# Nanobody variants against ribosomal protein uL18

The target was the bacterial large ribosomal subunit protein uL18.

Target sequence: MINELKRKKERRARVKRGLKKKIRGTPERPRLCVYRSNKHIYAQVIDDTRGHTLAAASSLEKDIPAGTKMEISREVGRRVAQRALAANVTKVVFDRNAYKYHGRVKALAEGAREGGLQF

Starting nanobody, numbered sequentially along the chain: QWQLVESGGGLVQAGGSLRLSCTASGFTYEIIYMGWYRQTAGNEREWVAFIVSPDFTGYADSVKGRFTISRDNAKNTVYLQMNSLKPEDTAVYYCATLTLSRIVTEQYWGQGTPVTVSS

Computed backbone of the complex, before any changes:
């Protein structure tokens, strides 16, 4: 059982790696990439062709309003969108960074759409 | 005036280790992110790692598990511990910061420190 379970995990990881598509941002559609920890969430808008970050926002910013982790994540999404628009970016490709699309990641994406990003 | 001073690059054998450091000073606006990028000859600069806080870091897939980013807040210095180095890691490594002035995100670069990994 233990060896069978280990082999199953290894097969799933191998399949996942083989099917995983690398999401790449361009100047016309930069990549909105999300990272999170237990306490915080960070987003950045990157032109991968030049390694240039056009906008960023995080829950560690000094003036983040108090709220639930979901509410804070939505605010981070709104902020990164506002900053991307200030950099003349309206269309992005969303990279959930292998996180499931729910919870704080979903809230951030919804905030970014509310802030004017298209994806 | 602002400065980003990198050190720690050099020549190392495959499988070896190097530790890069970068000290930031003279920035007017809050630094909200520090990180590392690298560039090989004839290619675009690629992101390697970021740090927002000791508990909030991120890595490119190509270096995950081999590289560790850390920060000494008292010295405003970021470190990149690079282990199990491969010839593919050969690049000029750049320290980068992001600052935030109201809604404008600005990215700043050091001059770079070369790393050569020989086989």
């Amino acid at each position: 059982m233990i060896n069978e379970l280990k082999r199953k995990k290894e097969r799933r990881a191998r399949v996942k790696r083989g099917l995983k598509k690398k999401i790449r941002g361009t100047p016309e559609r930069p990549r909105l990439c999300v990272y999170r920890s237990n306490k915080h969430i960070y987003a950045q808008v990157i032109d991968d062709t030049r390694g240039h970050t056009l906008a960023a926002a995080s829950s560690l910013e000094k003036d983040i309003p108090a709220g639930t982790k979901m509410e804070i994540s939505r605010e981070v999404g709104r902020r990164v969108a506002q900053r991307a628009l200030a950099a003349n970016v309206t269309k992005v490709v969303f990279d959930r960074n292998a996180y499931k699309y729910h919870g704080r990641v979903k809230a951030l994406a919804e905030g970014a759409r509310e802030g004017g990003l298209q994806f | 005036q602002w400065q980003l001073v990198e050190s720690g690059g050099g020549l190392v054998q495959a499988g070896g280790s190097l530790r890069l450091s970068c000290t930031a000073s003279g920035f007017t606006y809050e630094i909200i992110y520090m990180g590392w990028y690298r560039q090989t000859a004839g290619n675009e600069r690629e992101w390697v790692a970021f740090i927002v806080s000791p508990d909030f870091t991120g890595y490119a897939d190509s270096v995950k598990g081999r590289f560790t980013i850390s920060r000494d807040n008292a010295k405003n210095t970021v470190y990149l511990q690079m282990n199990s180095l491969k010839p593919e890691d050969t690049a000029v490594y750049y320290c980068a910061t992001l600052t935030l002035s109201r809604i404008v995100t600005e990215q700043y670069w050091g001059q770079g420190t070369p790393v050569t990994v020989s086989s």

Every structure and binding outcome here came from a computed prediction, not a measurement.

## Phe56 to Leu

Binder Phe56, in CDR2, lay against target Tyr35, Arg36, Ser37, His40, Ile41 and Tyr42. Replacing it with Leu was predicted to strengthen binding, and this variant became the parent, the base for further edits.

Leu56 kept those contacts except target Ser37, which binder Asp55 now touched and hydrogen-bonded. Binder Leu100 also reached target Glu61. The smaller side chain may have let the loop settle more closely.

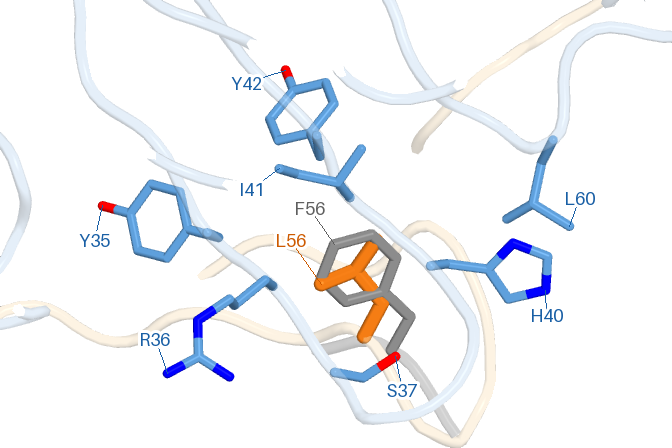
Phe56 to Leu, with the old side chain gray, the new one orange and target residues, including Tyr35, His40 and Tyr42, blue. Dashes in these pictures mark polar contacts in a single prediction; some don't hold up in repeat predictions, and the text doesn't count them.

## Phe50 to Asp and Ile103 to Val

Binder Phe50 in CDR2 rested on target Tyr35 and Tyr42, while Ile103 in CDR3 grazed target Arg83 and Ala86. With Asp and Val in their places, the modelled interaction got much weaker, and the parent was kept.

No reliable pose emerged. Exchanging an aromatic ring for a charge beside the target tyrosines seemed the likelier cause, though the edits were not separated.

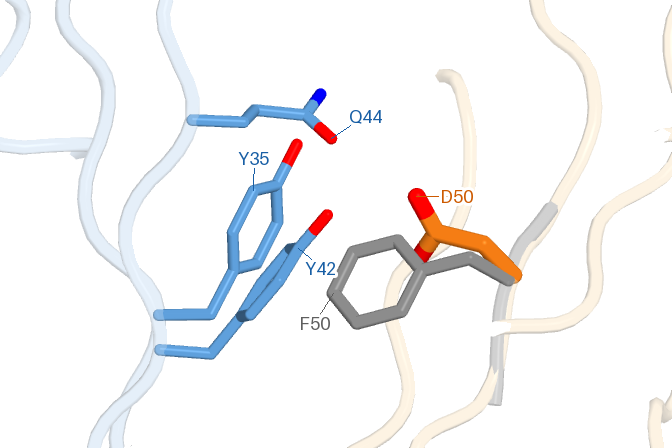
Phe50 to Asp, overlaid on the parent's pose, with target Tyr35, Tyr42 and Gln44.

## Tyr33 to Leu and Val52 to Ile

Binder Tyr33 in CDR1 touched target Tyr42, and Val52 in CDR2 touched target Tyr42 and Leu60. The variant with Leu33 and Ile52 was expected to be a stronger binder and became the parent.

Both positions kept their partners. Binder Ile32 gained target Leu60 and binder Leu100 gained target Ala56, while binder Leu56 left target Tyr42. The pair may have fitted this hydrophobic patch better, but neither edit could be credited alone.

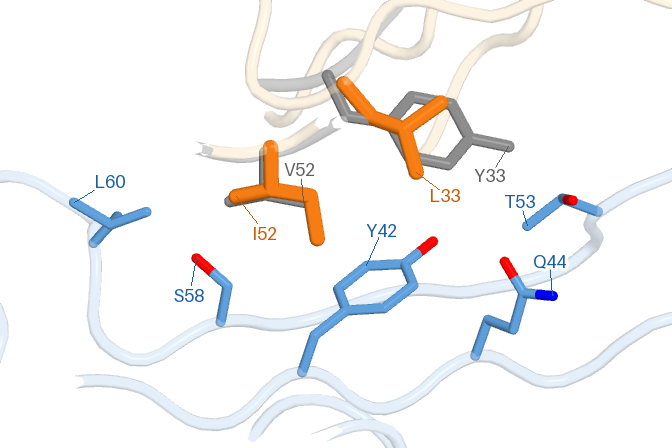
Tyr33 to Leu and Val52 to Ile, with target Tyr42, Gln44 and Leu60.

## Asp55 to Gln and Leu56 to Tyr

In the parent's CDR2, Asp55 hydrogen-bonded to target Ser37, and Leu56 sat against target Tyr35, Arg36, Ser37, His40 and Ile41. Changing them to Gln and Tyr brought a large predicted loss, and both edits were dropped.

The binder could not be placed with confidence. Tyr may have crowded a site where Leu had outperformed Phe, and removing the negative charge may also have mattered.

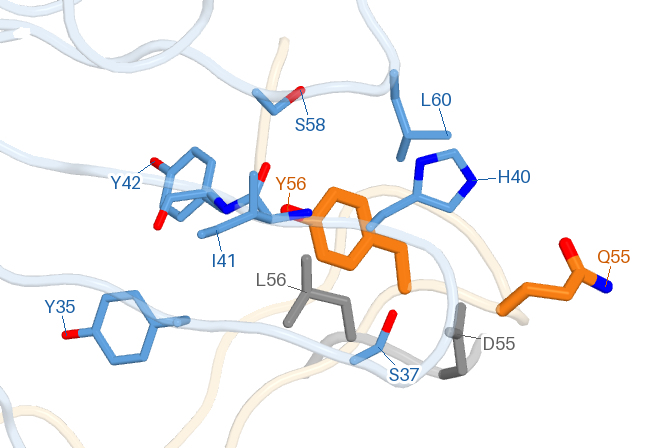
Asp55 to Gln and Leu56 to Tyr, with target Tyr35, Ser37, His40 and Tyr42.

## Leu100 to Phe

Binder Leu100 in CDR3 contacted target Ala56, Glu61 and Arg83. Phe here was predicted to weaken binding, so Leu stayed.

The ring retained those neighbours and added target Ala57 and Ser58. The contacts did not explain the loss, although a rigid ring may have fitted less comfortably.

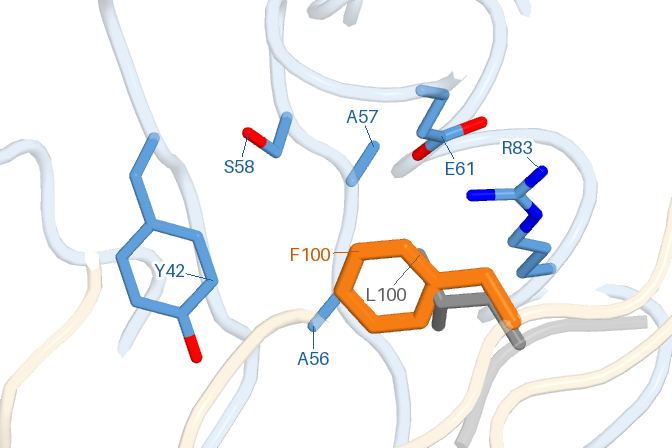
Leu100 to Phe, with target Ala56, Ala57, Ser58, Glu61 and Arg83.

## Asp55 to Asn and Arg102 to Trp

Binder Asp55, hydrogen-bonded to target Ser37, became Asn. Arg102 in CDR3, whose backbone bonded to target Arg83, became Trp. The variant was expected to be a much weaker binder and was set aside.

Asn55 bonded to target Ser37 through its backbone, and Trp102 only brushed target Arg83. Binder Leu56 traded target Ser37 for Tyr42, and binder Ile32 lost target Leu60. Either the missing carboxylate or the bulky Trp could have been responsible.

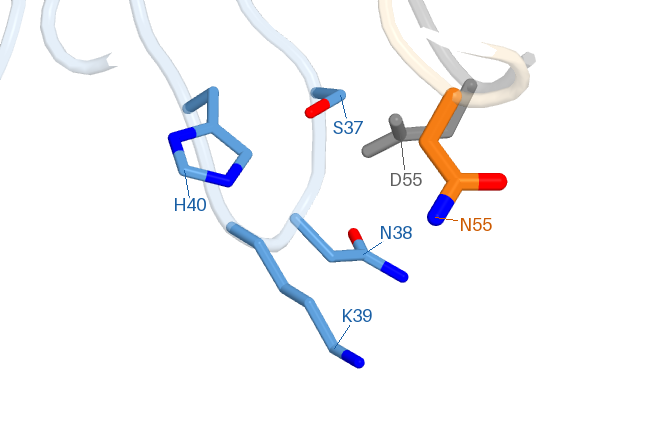
Asp55 to Asn, with target Ser37, Asn38, Lys39 and His40.

## Leu98 to Arg

Binder Leu98 in CDR3 leaned on target Thr53. With Arg there, the modelled interaction got far weaker, and the parent stood.

There was no trustworthy pose to inspect. A long, charged side chain was probably hard to accommodate against this target strand, where Leu had offered a compact nonpolar surface.

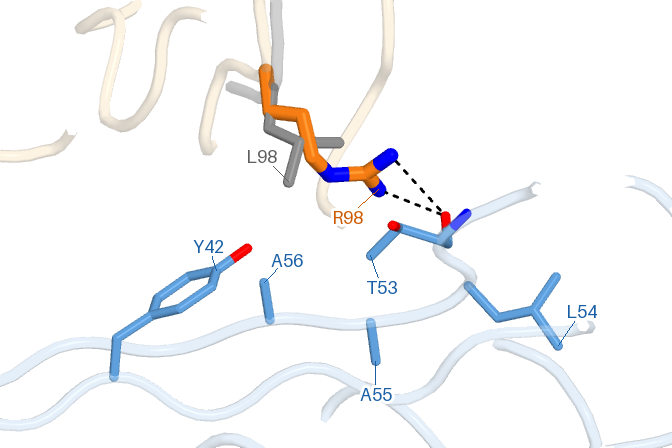
Leu98 to Arg, with target Tyr42, Thr53, Leu54 and Ala55.

## Leu33 to Ile and Asp55 to Ser

Binder Leu33 touched target Tyr42, and binder Asp55 bonded to target Ser37. A large predicted loss followed their replacement by Ile and Ser, and neither was kept.

Ile33 still met target Tyr42, but Ser55 scarcely reached target Ser37. The salt bridge from binder Glu44 to target Arg24 disappeared, as did packing of binder Ile32 and Leu100 on target Leu60 and Arg83, respectively. Short, neutral Ser may have loosened CDR2, though the branching of Ile could have contributed.

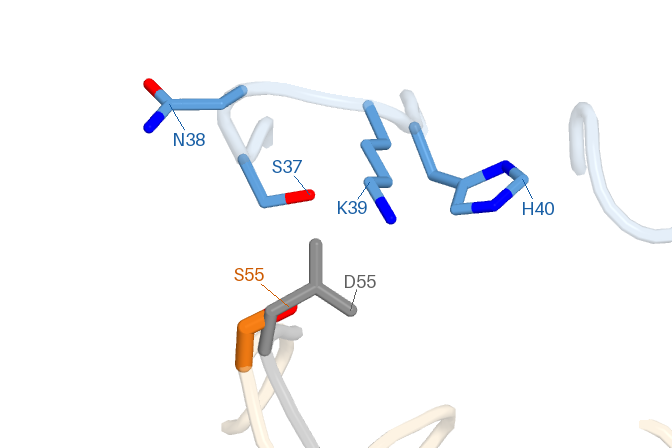
Asp55 to Ser, with target Ser37, Asn38, Lys39 and His40.

## Phe50 to Tyr and Asp55 to Gln

Binder Phe50, against target Tyr35 and Tyr42, became Tyr, and binder Asp55, bonded to target Ser37, became Gln. Together they were predicted to weaken binding greatly, leaving the parent in place.

The pose was too uncertain to read. Burial of the added hydroxyl and loss of the acid were both plausible causes.

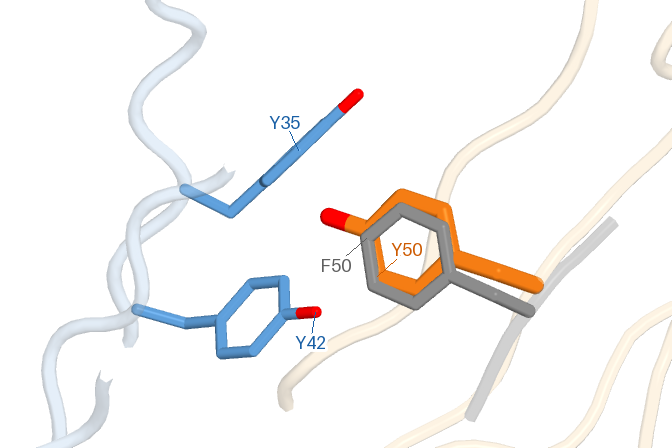
Phe50 to Tyr, with target Tyr35 and Tyr42.

## Glu30 to Leu and Leu56 to Val

Binder Glu30 in CDR1 skimmed target Leu60 and Lys62, while binder Leu56 nestled among target Tyr35, Arg36, Ser37, His40 and Ile41. The variant with Leu30 and Val56 was expected to be a far weaker binder and was discarded.

No dependable pose was found. Val may have been too short for its site, or removing an acid near target Lys62 may have cost a favorable attraction.

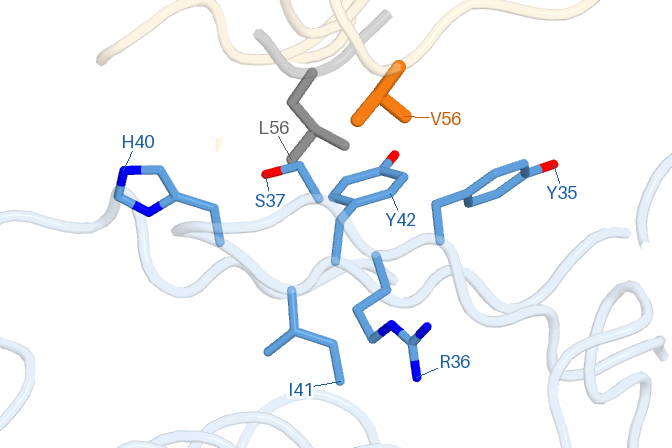
Leu56 to Val, with target Tyr35, Arg36, Ser37, His40 and Ile41.

## Leu33 to Gln and Gln107 to Asn

Binder Leu33 lay on target Tyr42, and Gln107 in CDR3 hydrogen-bonded to the backbone of target Thr53. With Gln33 and Asn107, the modelled interaction got stronger, giving a new parent.

Gln33 hydrogen-bonded to target Tyr42 and Gln44. Asn107 kept the backbone bond and packed against target His52 and Thr53. Binder Ile103 gained target Arg83 and binder Leu56 traded target Ser37 for Tyr42, while binder Ile32 and Leu100 lost target Leu60 and Ala56, respectively. The new polar bonds, the snugger Asn or both may have helped.

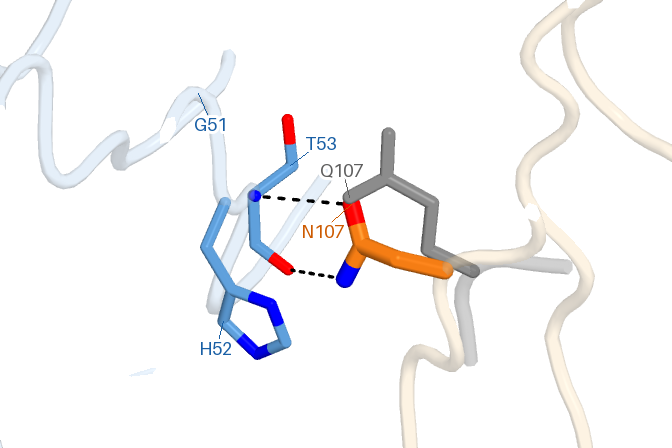
Gln107 to Asn, with target Gly51, His52 and Thr53.

## Gln33 to Asn and Asn107 to Gln

Binder Gln33 bonded to target Tyr42 and Gln44, and binder Asn107 sat against target His52 and Thr53. Swapping the two amides produced a large predicted loss, so the parent was retained.

Asn33 bonded only to target Tyr42, and Gln107 kept its bond to the target backbone without the packing. Binder Asp55 lost its backbone bond to target Ser37, and binder Ile103 left target Arg83. With the chemical groups unchanged, side-chain length probably mattered at one or both sites.

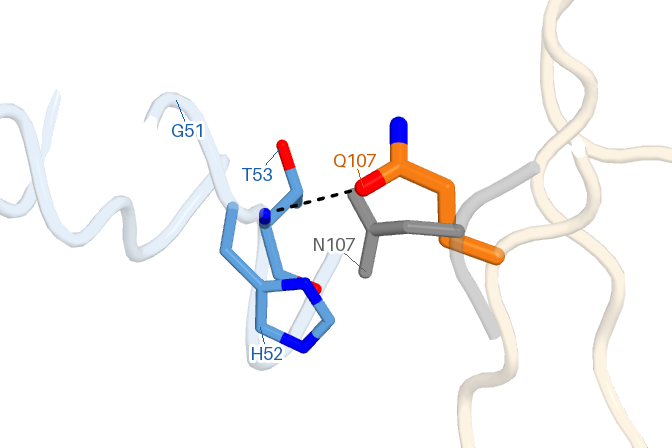
Asn107 to Gln, with target Gly51, His52 and Thr53.

## Gln33 to Glu

Binder Gln33, hydrogen-bonded to target Tyr42 and Gln44, became the similarly shaped Glu. This edit was predicted to weaken binding and was not carried forward.

Glu33 kept those bonds and added packing on target Tyr42, while binder Asn107 gained a bond to target His52. The contacts did not account for the result; the cost of partly burying a charge might have.

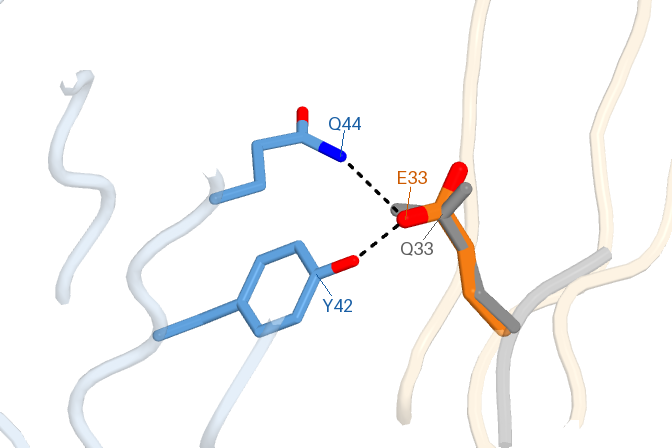
Gln33 to Glu, with target Tyr42 and Gln44.

## Gln33 to Tyr and Gly58 to Arg

Binder Gln33, bonded to target Tyr42 and Gln44, returned to Tyr. Gly58 in CDR2, which hardly touched target Tyr35, became Arg. The result was a predicted gain, and this variant became the parent.

Tyr33 packed on target Tyr42 without the hydrogen bonds. Arg58 lay along target Tyr35 and bonded to target Tyr99 and the backbone of target Arg36. Binder Asp55 gained target Lys39 but lost its backbone bond to target Ser37. Binder Leu56 exchanged target Tyr42 for Ser37 and Ile41, and binder Trp47 left target Tyr35. The reach of Arg offered a plausible explanation, but that edit was never tested alone.

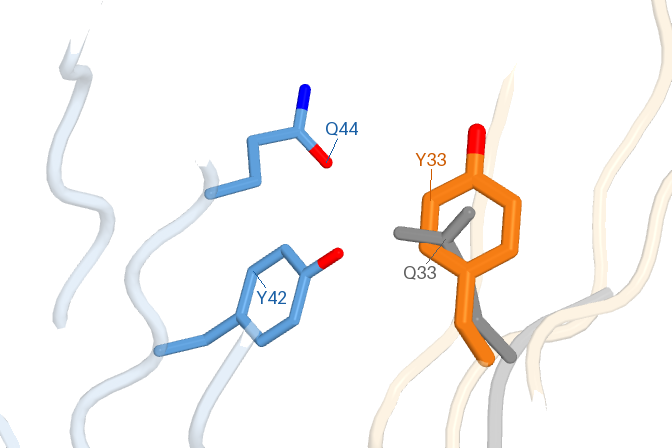
Gln33 to Tyr, with target Tyr42 and Gln44.

## Tyr33 to Val and Arg102 to Trp

Binder Tyr33 rested on target Tyr42, and the backbone of binder Arg102 bonded to target Arg83. The modelled interaction got much weaker with Val and Trp, and the parent stayed.

Both contacts survived, and only the packing of binder framework Tyr37 on target Gly51 was lost, which hardly explained so large a change. Trp102 had now appeared in two poor variants, each time with another edit.

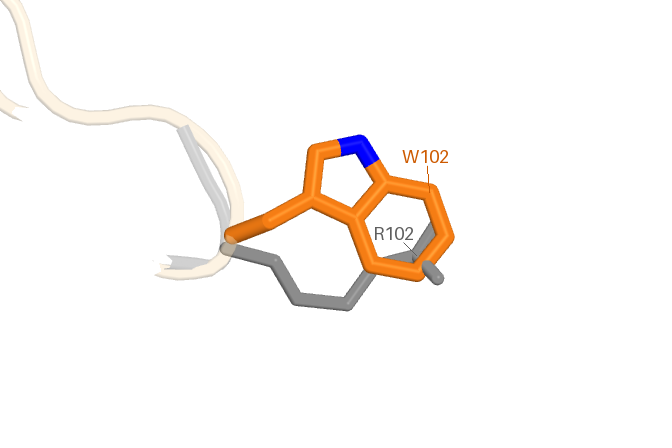
Arg102 to Trp, with no target residue near enough to be drawn.

## Phe50 to Gly and Asn107 to Leu

Binder Phe50 contacted target Tyr35 and Tyr42, while binder Asn107 touched target His52 and Thr53 and bonded to the latter's backbone. With Gly and Leu instead, the variant was expected to be a much weaker binder and was dropped.

Its placement was uncertain. Gly removed the aromatic surface and Leu the hydrogen-bonding amide, and either could have unsettled the interface.

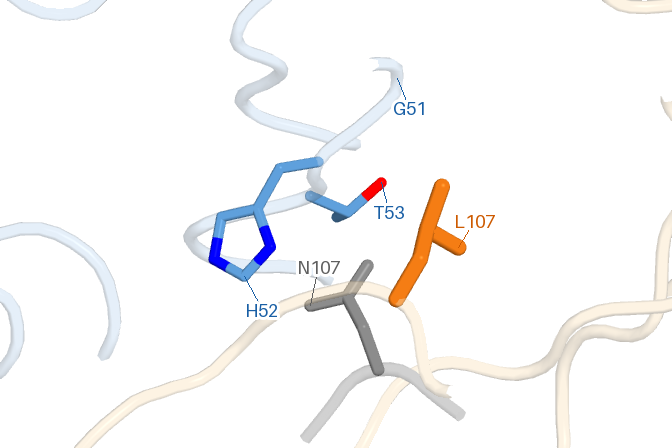
Asn107 to Leu, overlaid on the parent's pose, with target Gly51, His52 and Thr53.

## Phe50 to Tyr

Binder Phe50, against target Tyr35 and Tyr42, was changed to Tyr alone. The added hydroxyl was predicted to weaken binding sharply, so Phe remained.

No convincing pose resulted. The site apparently lacked room or a partner for a polar group, consistent with the earlier paired variants carrying Tyr or Asp here.

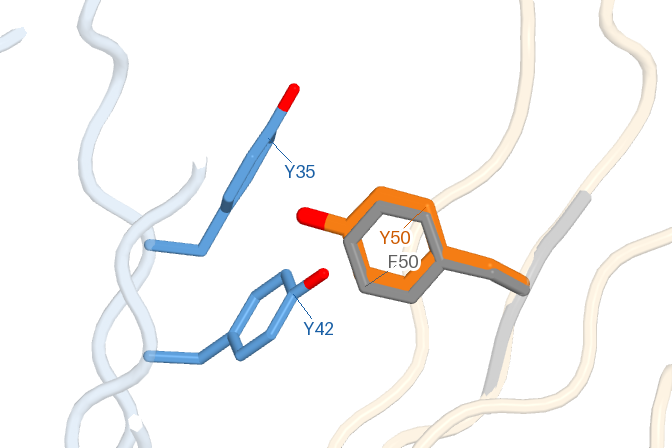
Phe50 to Tyr, overlaid on the parent's pose, with target Tyr35 and Tyr42.

## Asp55 to Glu

Binder Asp55 touched target Ser37 and Lys39, hydrogen-bonding to the former and to the backbone of the latter. With Glu, predicted binding was about unchanged, and the parent was kept.

Glu55 only brushed target Ser37, Lys39 and His40, and binder Ile52 lost target Leu60. Negative charge near this target loop may therefore have mattered more than the exact bonds. That would fit the losses with Gln, Asn and Ser, though each came with a second edit.

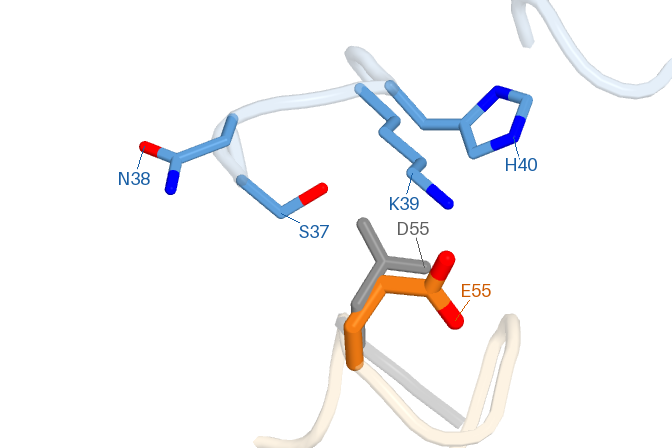
Asp55 to Glu, with target Ser37, Asn38, Lys39 and His40.

## The resulting design

The best design was the variant that introduced Gln33 to Tyr and Gly58 to Arg. It differed from the start by Val52 to Ile, Phe56 to Leu, Gly58 to Arg and Gln107 to Asn. Its interface was confidently modelled, and it was expected to be a far stronger binder than the start.

Final sequence: QWQLVESGGGLVQAGGSLRLSCTASGFTYEIIYMGWYRQTAGNEREWVAFIISPDLTRYADSVKGRFTISRDNAKNTVYLQMNSLKPEDTAVYYCATLTLSRIVTENYWGQGTPVTVSS

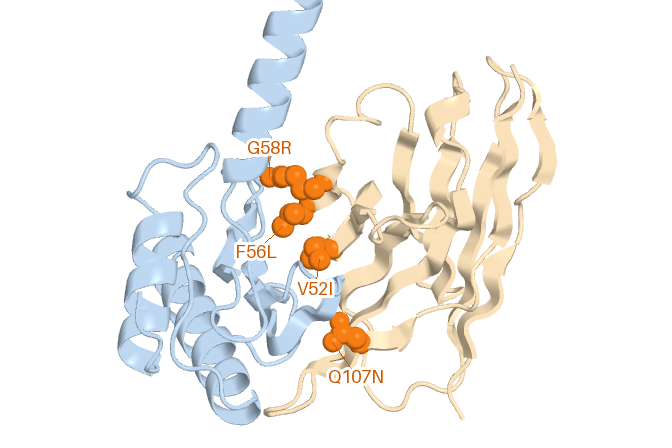
The whole final complex, with the target pale blue, the binder pale orange and side chains that differ from the start as orange spheres.

## What this target wants from a binder

The predictions favored a closely fitted nonpolar CDR2 surface around target Tyr35 and Tyr42, made of binder Phe50, Leu56 and, with less certainty, Ile52. Beside it, they favored an acid at binder position 55, near target Ser37 and Lys39. Binder Arg58, reaching target Arg36 and Tyr99, was favored together with Tyr33, although Leu and Gln at position 33 also appeared in improved variants.

Along the target strand from His52 to Ala56, the predictions favored Leu at binder positions 98 and 100. The best variants also had the short amide of binder Asn107 bonded to the target backbone.

On the binder, the predictions argued against a hydroxyl on the ring at 50, Arg at 98, Glu at 33 and aromatic bulk at 56 or 100. Neutral residues at 55 and Trp at 102 were suspect from paired edits only. Extra contacts alone did not ensure a predicted gain; suitable size and charge appeared to matter more.